# Fitting an antibody Fv to a helical site on a DUF1145 domain-containing protein

This site on a DUF1145 domain-containing protein posed a problem of mixed chemistry. Its helices displayed leucine and tryptophan beside glutamine and arginine, while a short loop exposed backbone groups, a valine and a glutamate. Covering nonpolar surface is generally favorable, but stripping water from polar neighbors costs energy unless they find new partners.

Target sequence: MKALVGVGKCLVGLFWFGEVLNLFQVWPASVTTLYHFLSVVILGIHAFEAALASRLWGAQWVEPKYEKMQILVFGVFHLLALRDRQRQAVER

Starting Fv: VH: EVQLVQSGGGLVQPGRSLRLSCTASGFDTSKSVASWVRQAPGKGLEWVGFILRKEDGYTTEYAASVKGRFTISRDDSKSIAYLQMNSLKTEDTAVYYCTRLYNFVFYWGQGTLVTVSS VL: DVVMTQSPLSLPVTPGEPASISCRSSQSLVEYLGIVYLDWYLQKPGQSPQLLIYLVSDRFSGVPDRFSGSGSGTDFTLKISRVEAEDVGVYYCMQRSPDLRLTFGPGTKVDIK

The prefixes H: and L: mark the binder's heavy and light chains, and target residues carry no prefix. Numbering is sequential along each chain. All structures and outcomes here were computed predictions, and none was measured. Each round mutated the best design so far, called the reference, and was judged against it.

In the starting model, CDR-L1 covered the nonpolar patch around L56, W57 and L79, while CDR-H3 lay against Q60, W61 and V62. H:K31 paired with E63, and residues in and beside CDR-L2 met Q86, R87 and V90.

## Round 1: H:R53W and L:Y32E

The predicted outcome for H:R53W with L:Y32E, relative to the reference, was a large loss. H:R53 had hydrogen-bonded to the backbone of G58, A59 and W61, and L:Y32 had covered the nonpolar patch. The variant could not be placed reliably. Burying a carboxylate there was plausibly costly, but the mutations were not separated.

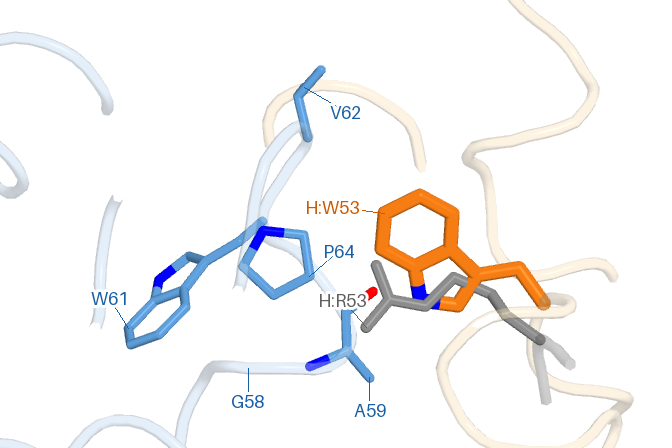
H:R53W near G58, A59 and W61, with the old side chain gray, the new one orange and target residues blue. Here and below, any dashes link polar atoms that lie close in one sampled model; some don't hold up in repeat predictions, and the text doesn't count them.

## Round 2: L:Y32F

The L:Y32F variant's predicted affinity seemed about the same as that of the reference. Phenylalanine kept the contacts with L52, L56, W57 and L79, though not A53, and H:R53 lost its hydrogen bond to A59. The hydroxyl appeared dispensable, but the mutation was not kept.

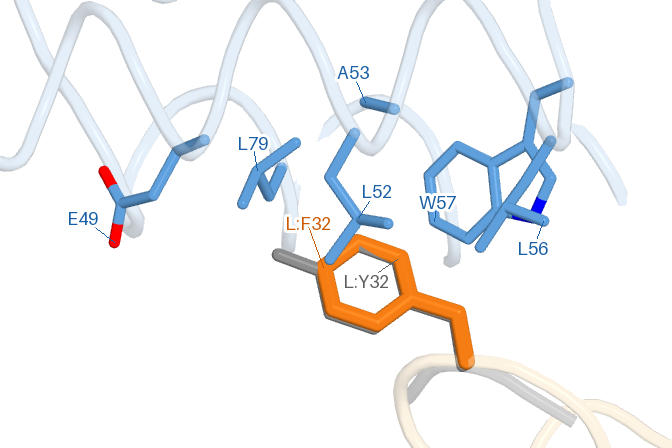
L:Y32F beside L52, L56, W57 and L79.

## Round 3: L:I35V

With L:I35V installed, the Fv was predicted to be an equivalent binder, and the reference stood. The shorter valine still met R83 but no longer reached W57, suggesting that this particular contact contributed little.

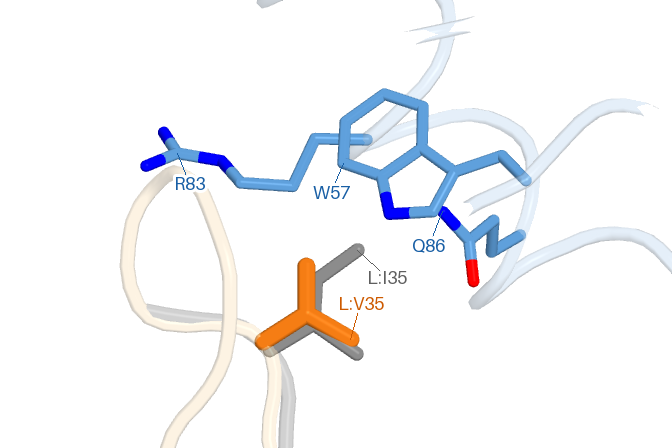
L:I35V beside W57, R83 and Q86.

## Round 4: H:Y102W, L:L33N, L:L55I and L:F60Y

The variant carrying H:Y102W, L:L33N, L:L55I and L:F60Y behaved in the model as a compromised binder. Originally H:Y102 had touched V62, L:L33 had covered W57 and L79, L:L55 had met Q86 and R87, and L:F60 had rested on V90. No dependable structure emerged, and no single mutation could be blamed.

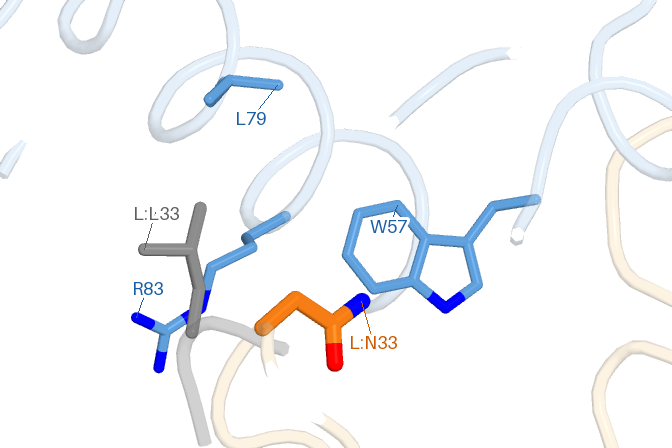
L:L33N near W57, L79 and R83.

## Round 5: H:Y102R and H:Y107A

Applied to the reference, H:Y102R with H:Y107A strongly disfavored predicted binding. The first mutation put a charge where a ring had met V62, and the second removed a ring with no steady target contact. The new contacts remained uncertain.

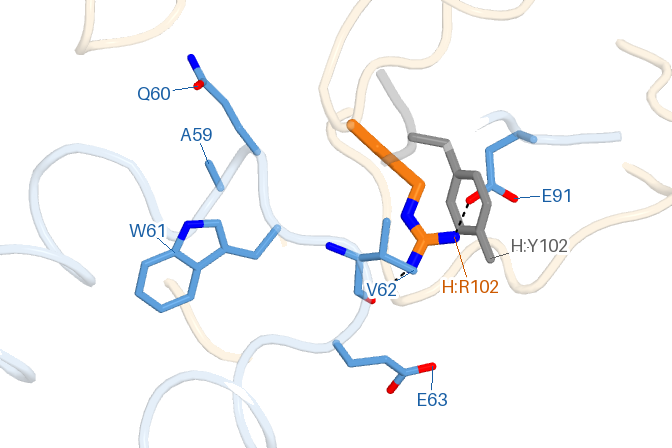
H:Y102R near W61, V62 and E63.

## Round 6: L:S61N

The computed outcome for L:S61N was a wash, so serine stayed. Both residues only grazed V90, and exchanging small polar groups at the rim apparently mattered little.

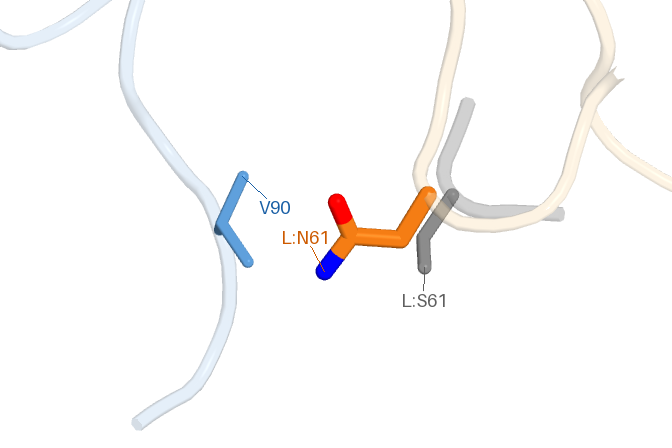
L:S61N beside V90.

## Round 7: H:K31H and L:Y32T

The predicted affinity of the H:K31H, L:Y32T variant fell far below that of the reference. Its placement was unresolved, but chemistry suggested two causes. Histidine, mostly neutral, would poorly replace lysine in the E63 salt bridge, and small, polar threonine would cover less of the nonpolar patch.

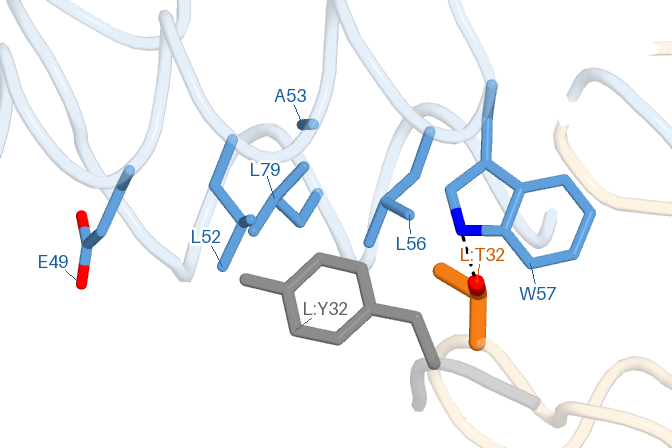
L:Y32T near L52, L56, W57 and L79.

## Round 8: H:Y102R

With H:Y102R alone installed, the Fv was predicted to be an inferior binder. No reliable arrangement was found, but nonpolar V62 presumably suited a ring better than a charge. The loss was milder than in round 5, implying that H:Y107A had added harm there, perhaps by unsettling CDR-H3.

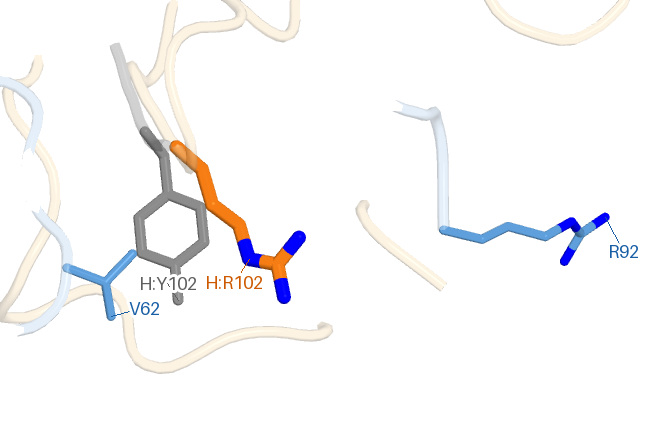
H:Y102R near V62 and R92.

## Round 9: H:R53E and L:L100T

The H:R53E, L:L100T variant behaved in the model as a severely compromised binder. L:L100 had only brushed A59, whereas H:R53 had donated hydrogen bonds to the target backbone. Glutamate cannot do that and might repel the carbonyl oxygens, although no trustworthy structure was available to support this reading.

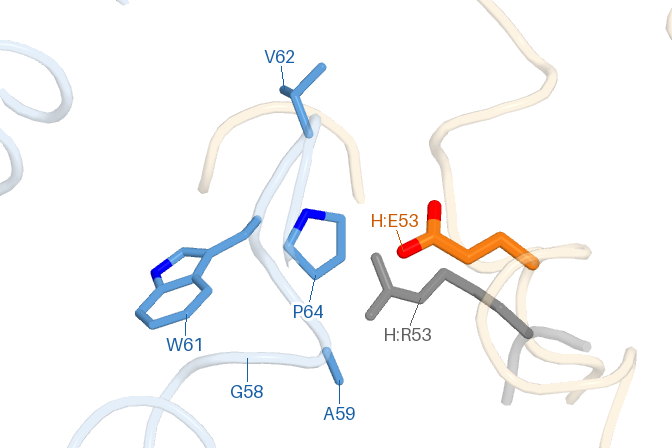
H:R53E near G58, A59 and W61.

## Round 10: H:K31D, L:I35V, L:Y54F and L:S61Y

Applied together, H:K31D, L:I35V, L:Y54F and L:S61Y strongly disfavored computed binding, and the complex was poorly defined. L:I35V had been harmless alone. Charge reversal opposite E63 was a likely suspect, but L:Y54F also altered a residue hydrogen-bonded to the R87 backbone, and L:S61Y added bulk near V90.

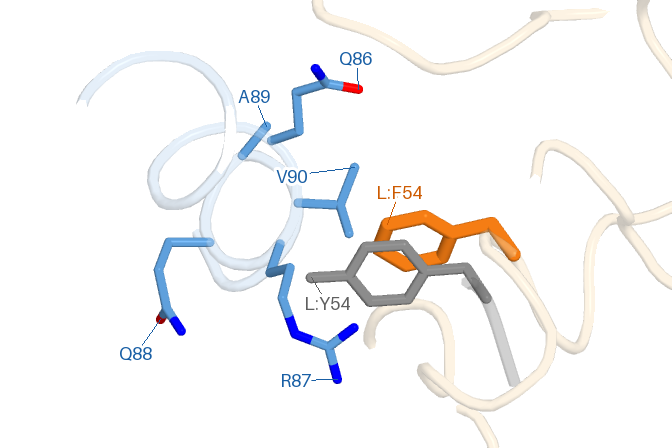
L:Y54F near Q86, R87 and V90.

## Round 11: H:R53L and L:Y32I

For H:R53L with L:Y32I, the predicted outcome was a wash, and neither was kept. H:L53 made no steady contact, L:I32 retained L56 and W57, and the backbone hydrogen bonds from H:N103 to Q60 and L:L33 to R83 disappeared. New packing, including L:V30 on L56 and L:L33 on L80, may have compensated. Losing the arginine was therefore unlikely by itself to explain rounds 1 and 9.

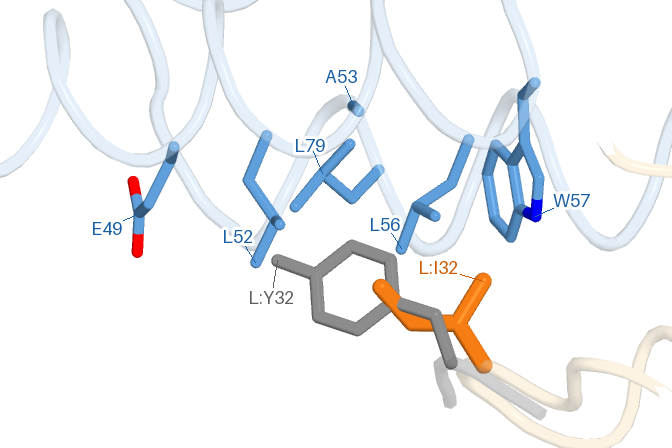
L:Y32I beside L56 and W57.

## Round 12: H:L101V, H:Y102T, H:F104I and L:S61Y

Predicted affinity appeared far lower for H:L101V, H:Y102T, H:F104I and L:S61Y than for the reference. The original heavy-chain residues had together covered Q60, W61, V62 and Q86. Smaller, beta-branched replacements might have reduced that coverage or reshaped the loop, but their positions were uncertain and L:S61Y was never tested alone.

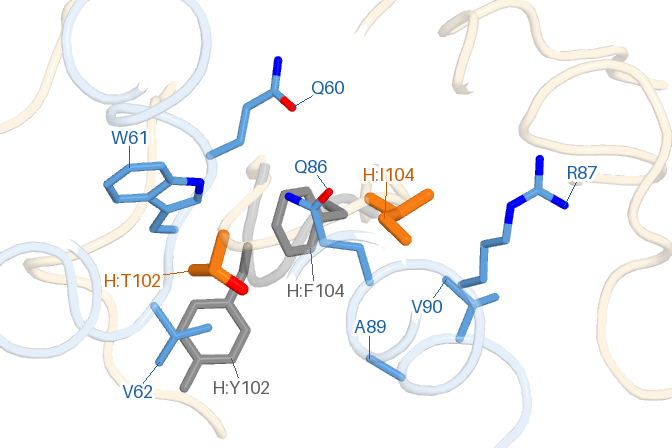
H:F104I and H:Y102T near Q60, W61, V62 and Q86.

## Round 13: H:Y102I and L:L33N

With H:Y102I and L:L33N installed, the Fv was expected to be a greatly inferior binder. The pair removed the ring beside V62 and put an amide where leucine had covered W57 and L79. Either could have weakened nonpolar packing, though no convincing complex emerged to show it.

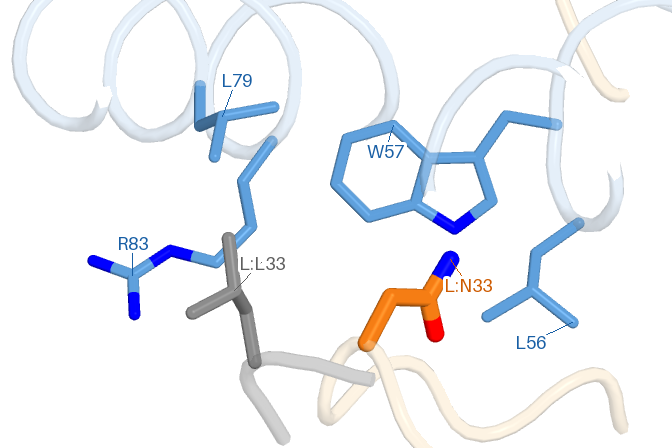
L:L33N, with the variant laid onto the earlier design's pose, near W57, L79 and R83.

## Round 14: H:Y102W and H:Y107W

The H:Y102W, H:Y107W variant behaved as a weaker binder in the prediction. H:W102 still met V62, H:W107 reached E91, and L:Y37 gained packing against Q60. However, H:K31 left V62, L:Y32 left A53, and H:N103 lost its backbone hydrogen bond to Q60. The larger rings may have shifted the overall fit. The starting design remained the reference.

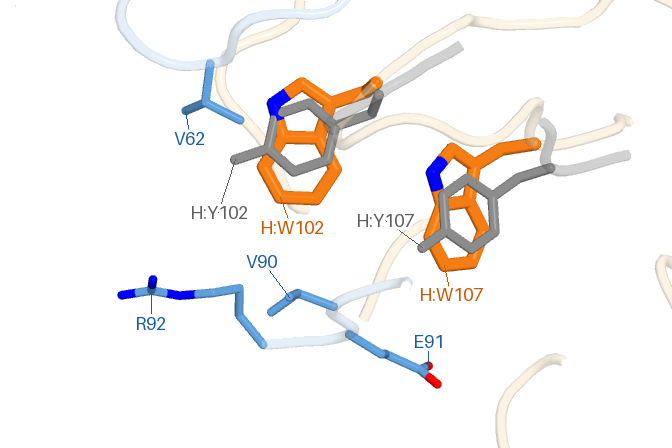
H:Y102W and H:Y107W near V62 and E91.

## Round 15: H:L52K, H:E55I, L:L29I and L:Y32F

Applied to the reference, H:L52K, H:E55I, L:L29I and L:Y32F favored predicted binding, and all were carried forward. H:K52 came to graze A59, L:I29 stayed off the target, and L:F32 packed as in round 2, where it had been neutral. H:I55 replaced a charge against P64 with hydrocarbon, a plausible benefit that no variant isolated. Elsewhere L:L100 gained contact with Q60, while hydrogen bonds to the backbone of A59, Q60 and R87 were lost.

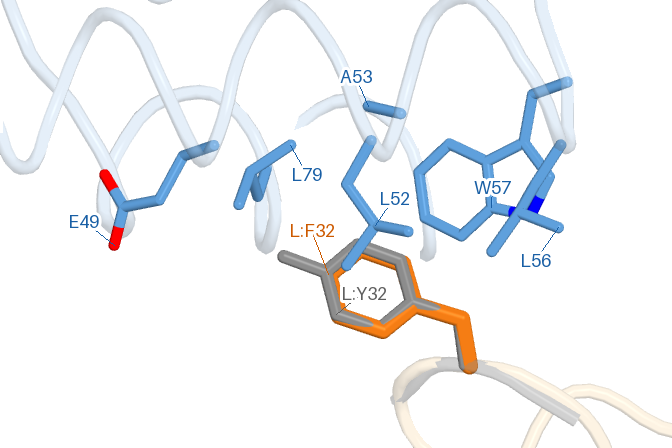
L:Y32F beside L52, L56, W57 and L79.

## Round 16: L:Y37L

The predicted outcome for L:Y37L, against the updated reference, was a gain, and it was kept. Tyrosine had lain against W57 and Q86, hydrogen-bonding to the latter, whereas leucine only skimmed L56, Q60 and Q86. Removing bulk may have let other residues settle, since H:F104 reached A89, L:V30 reached L56 and L:F32 reached A53. Yet H:R53 lost G58 and A59, and L:F32 lost L79, so the contacts explained the gain only partly.

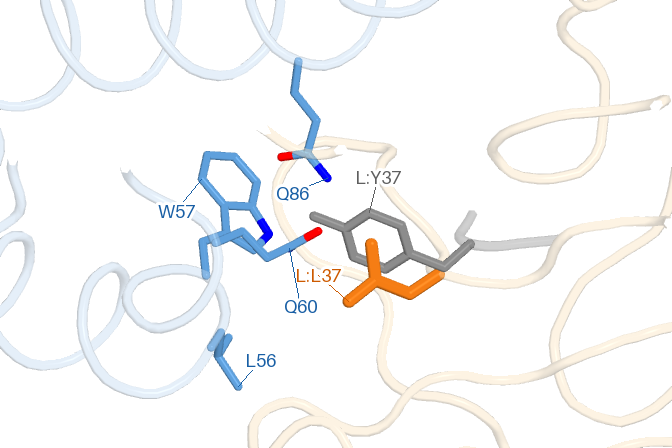
L:Y37L among L56, W57, Q60 and Q86.

## Round 17: H:R53V and H:F104M

The H:R53V, H:F104M variant's computed affinity seemed about equal to that of the reference, which was retained. Valine gave up the hydrogen bond to W61. Methionine also lost W61 but kept Q60, Q86 and A89, apparently doing much of the ring's work. Meanwhile H:N103 left V62, and L:Y54 shifted its hydrogen bonding from the Q86 backbone to that of R87 and A89.

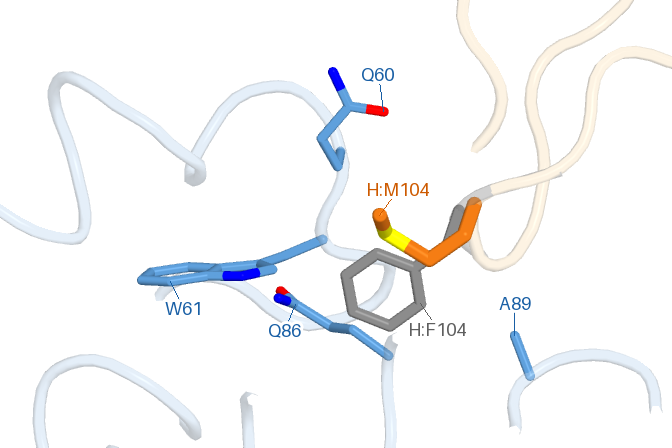
H:F104M among Q60, W61, Q86 and A89.

## Round 18: L:V30P and L:L100P

With L:V30P and L:L100P installed, the Fv was predicted to be a superior binder and became the reference. The prolines kept their predecessors' contacts with L56 and A59, respectively. H:R53 regained hydrogen bonds to G58 and A59, although H:F104 left A89 and L:D99 lost a salt bridge to R55. Proline restricts backbone motion, so one or both may have held the loops in a favorable shape.

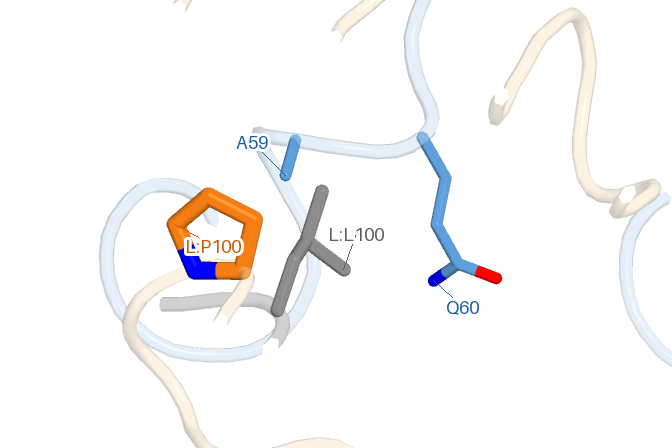
L:L100P beside A59 and Q60.

## The resulting design

The round 18 design was the best overall, with predicted binding far better than at the start. It carried H:L52K, H:E55I, L:L29I, L:V30P, L:Y32F, L:Y37L and L:L100P.

Final Fv: VH: EVQLVQSGGGLVQPGRSLRLSCTASGFDTSKSVASWVRQAPGKGLEWVGFIKRKIDGYTTEYAASVKGRFTISRDDSKSIAYLQMNSLKTEDTAVYYCTRLYNFVFYWGQGTLVTVSS VL: DVVMTQSPLSLPVTPGEPASISCRSSQSIPEFLGIVLLDWYLQKPGQSPQLLIYLVSDRFSGVPDRFSGSGSGTDFTLKISRVEAEDVGVYYCMQRSPDPRLTFGPGTKVDIK

Its interface was modelled with confidence. H:N103 and H:F104 both made backbone hydrogen bonds with Q60, L:S61 did likewise with V90, and L:D58 formed a salt bridge with R87.

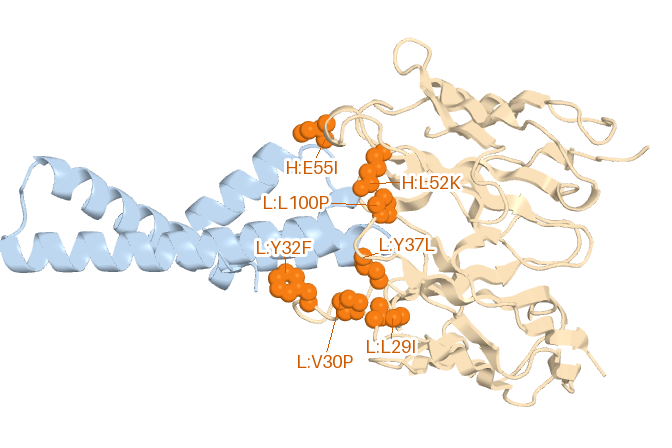
The whole final complex, with the target pale blue, the binder pale orange and side chains that differ from the start as orange spheres.

## What this target wanted from a binder

The predictions favored nonpolar cover for L56, W57 and L79, supplied by L:F32 and L:L33. Tyrosine served as well as phenylalanine, and isoleucine was tolerated in one pairing. In CDR-H3 they favored H:Y102 against V62 and a large hydrophobic residue, H:F104 or possibly methionine, against Q60 and Q86. Every variant that held or improved predicted binding also kept H:K31, the partner of E63.

The predicted gains came with the smaller L:L37, with the proline pair, and with the group that placed H:I55 against P64. Individual hydrogen bonds seemed more negotiable, since variants replacing H:R53 with leucine or valine broke even.

The predictions argued against replacing H:Y102, most directly with arginine. Less certainly, because these mutations came in combinations, they disfavored small polar or charged residues on the W57 patch, acids facing E63 or the G58 to W61 backbone, tryptophan in place of H:R53, and trimming the aromatic side chains of CDR-H3.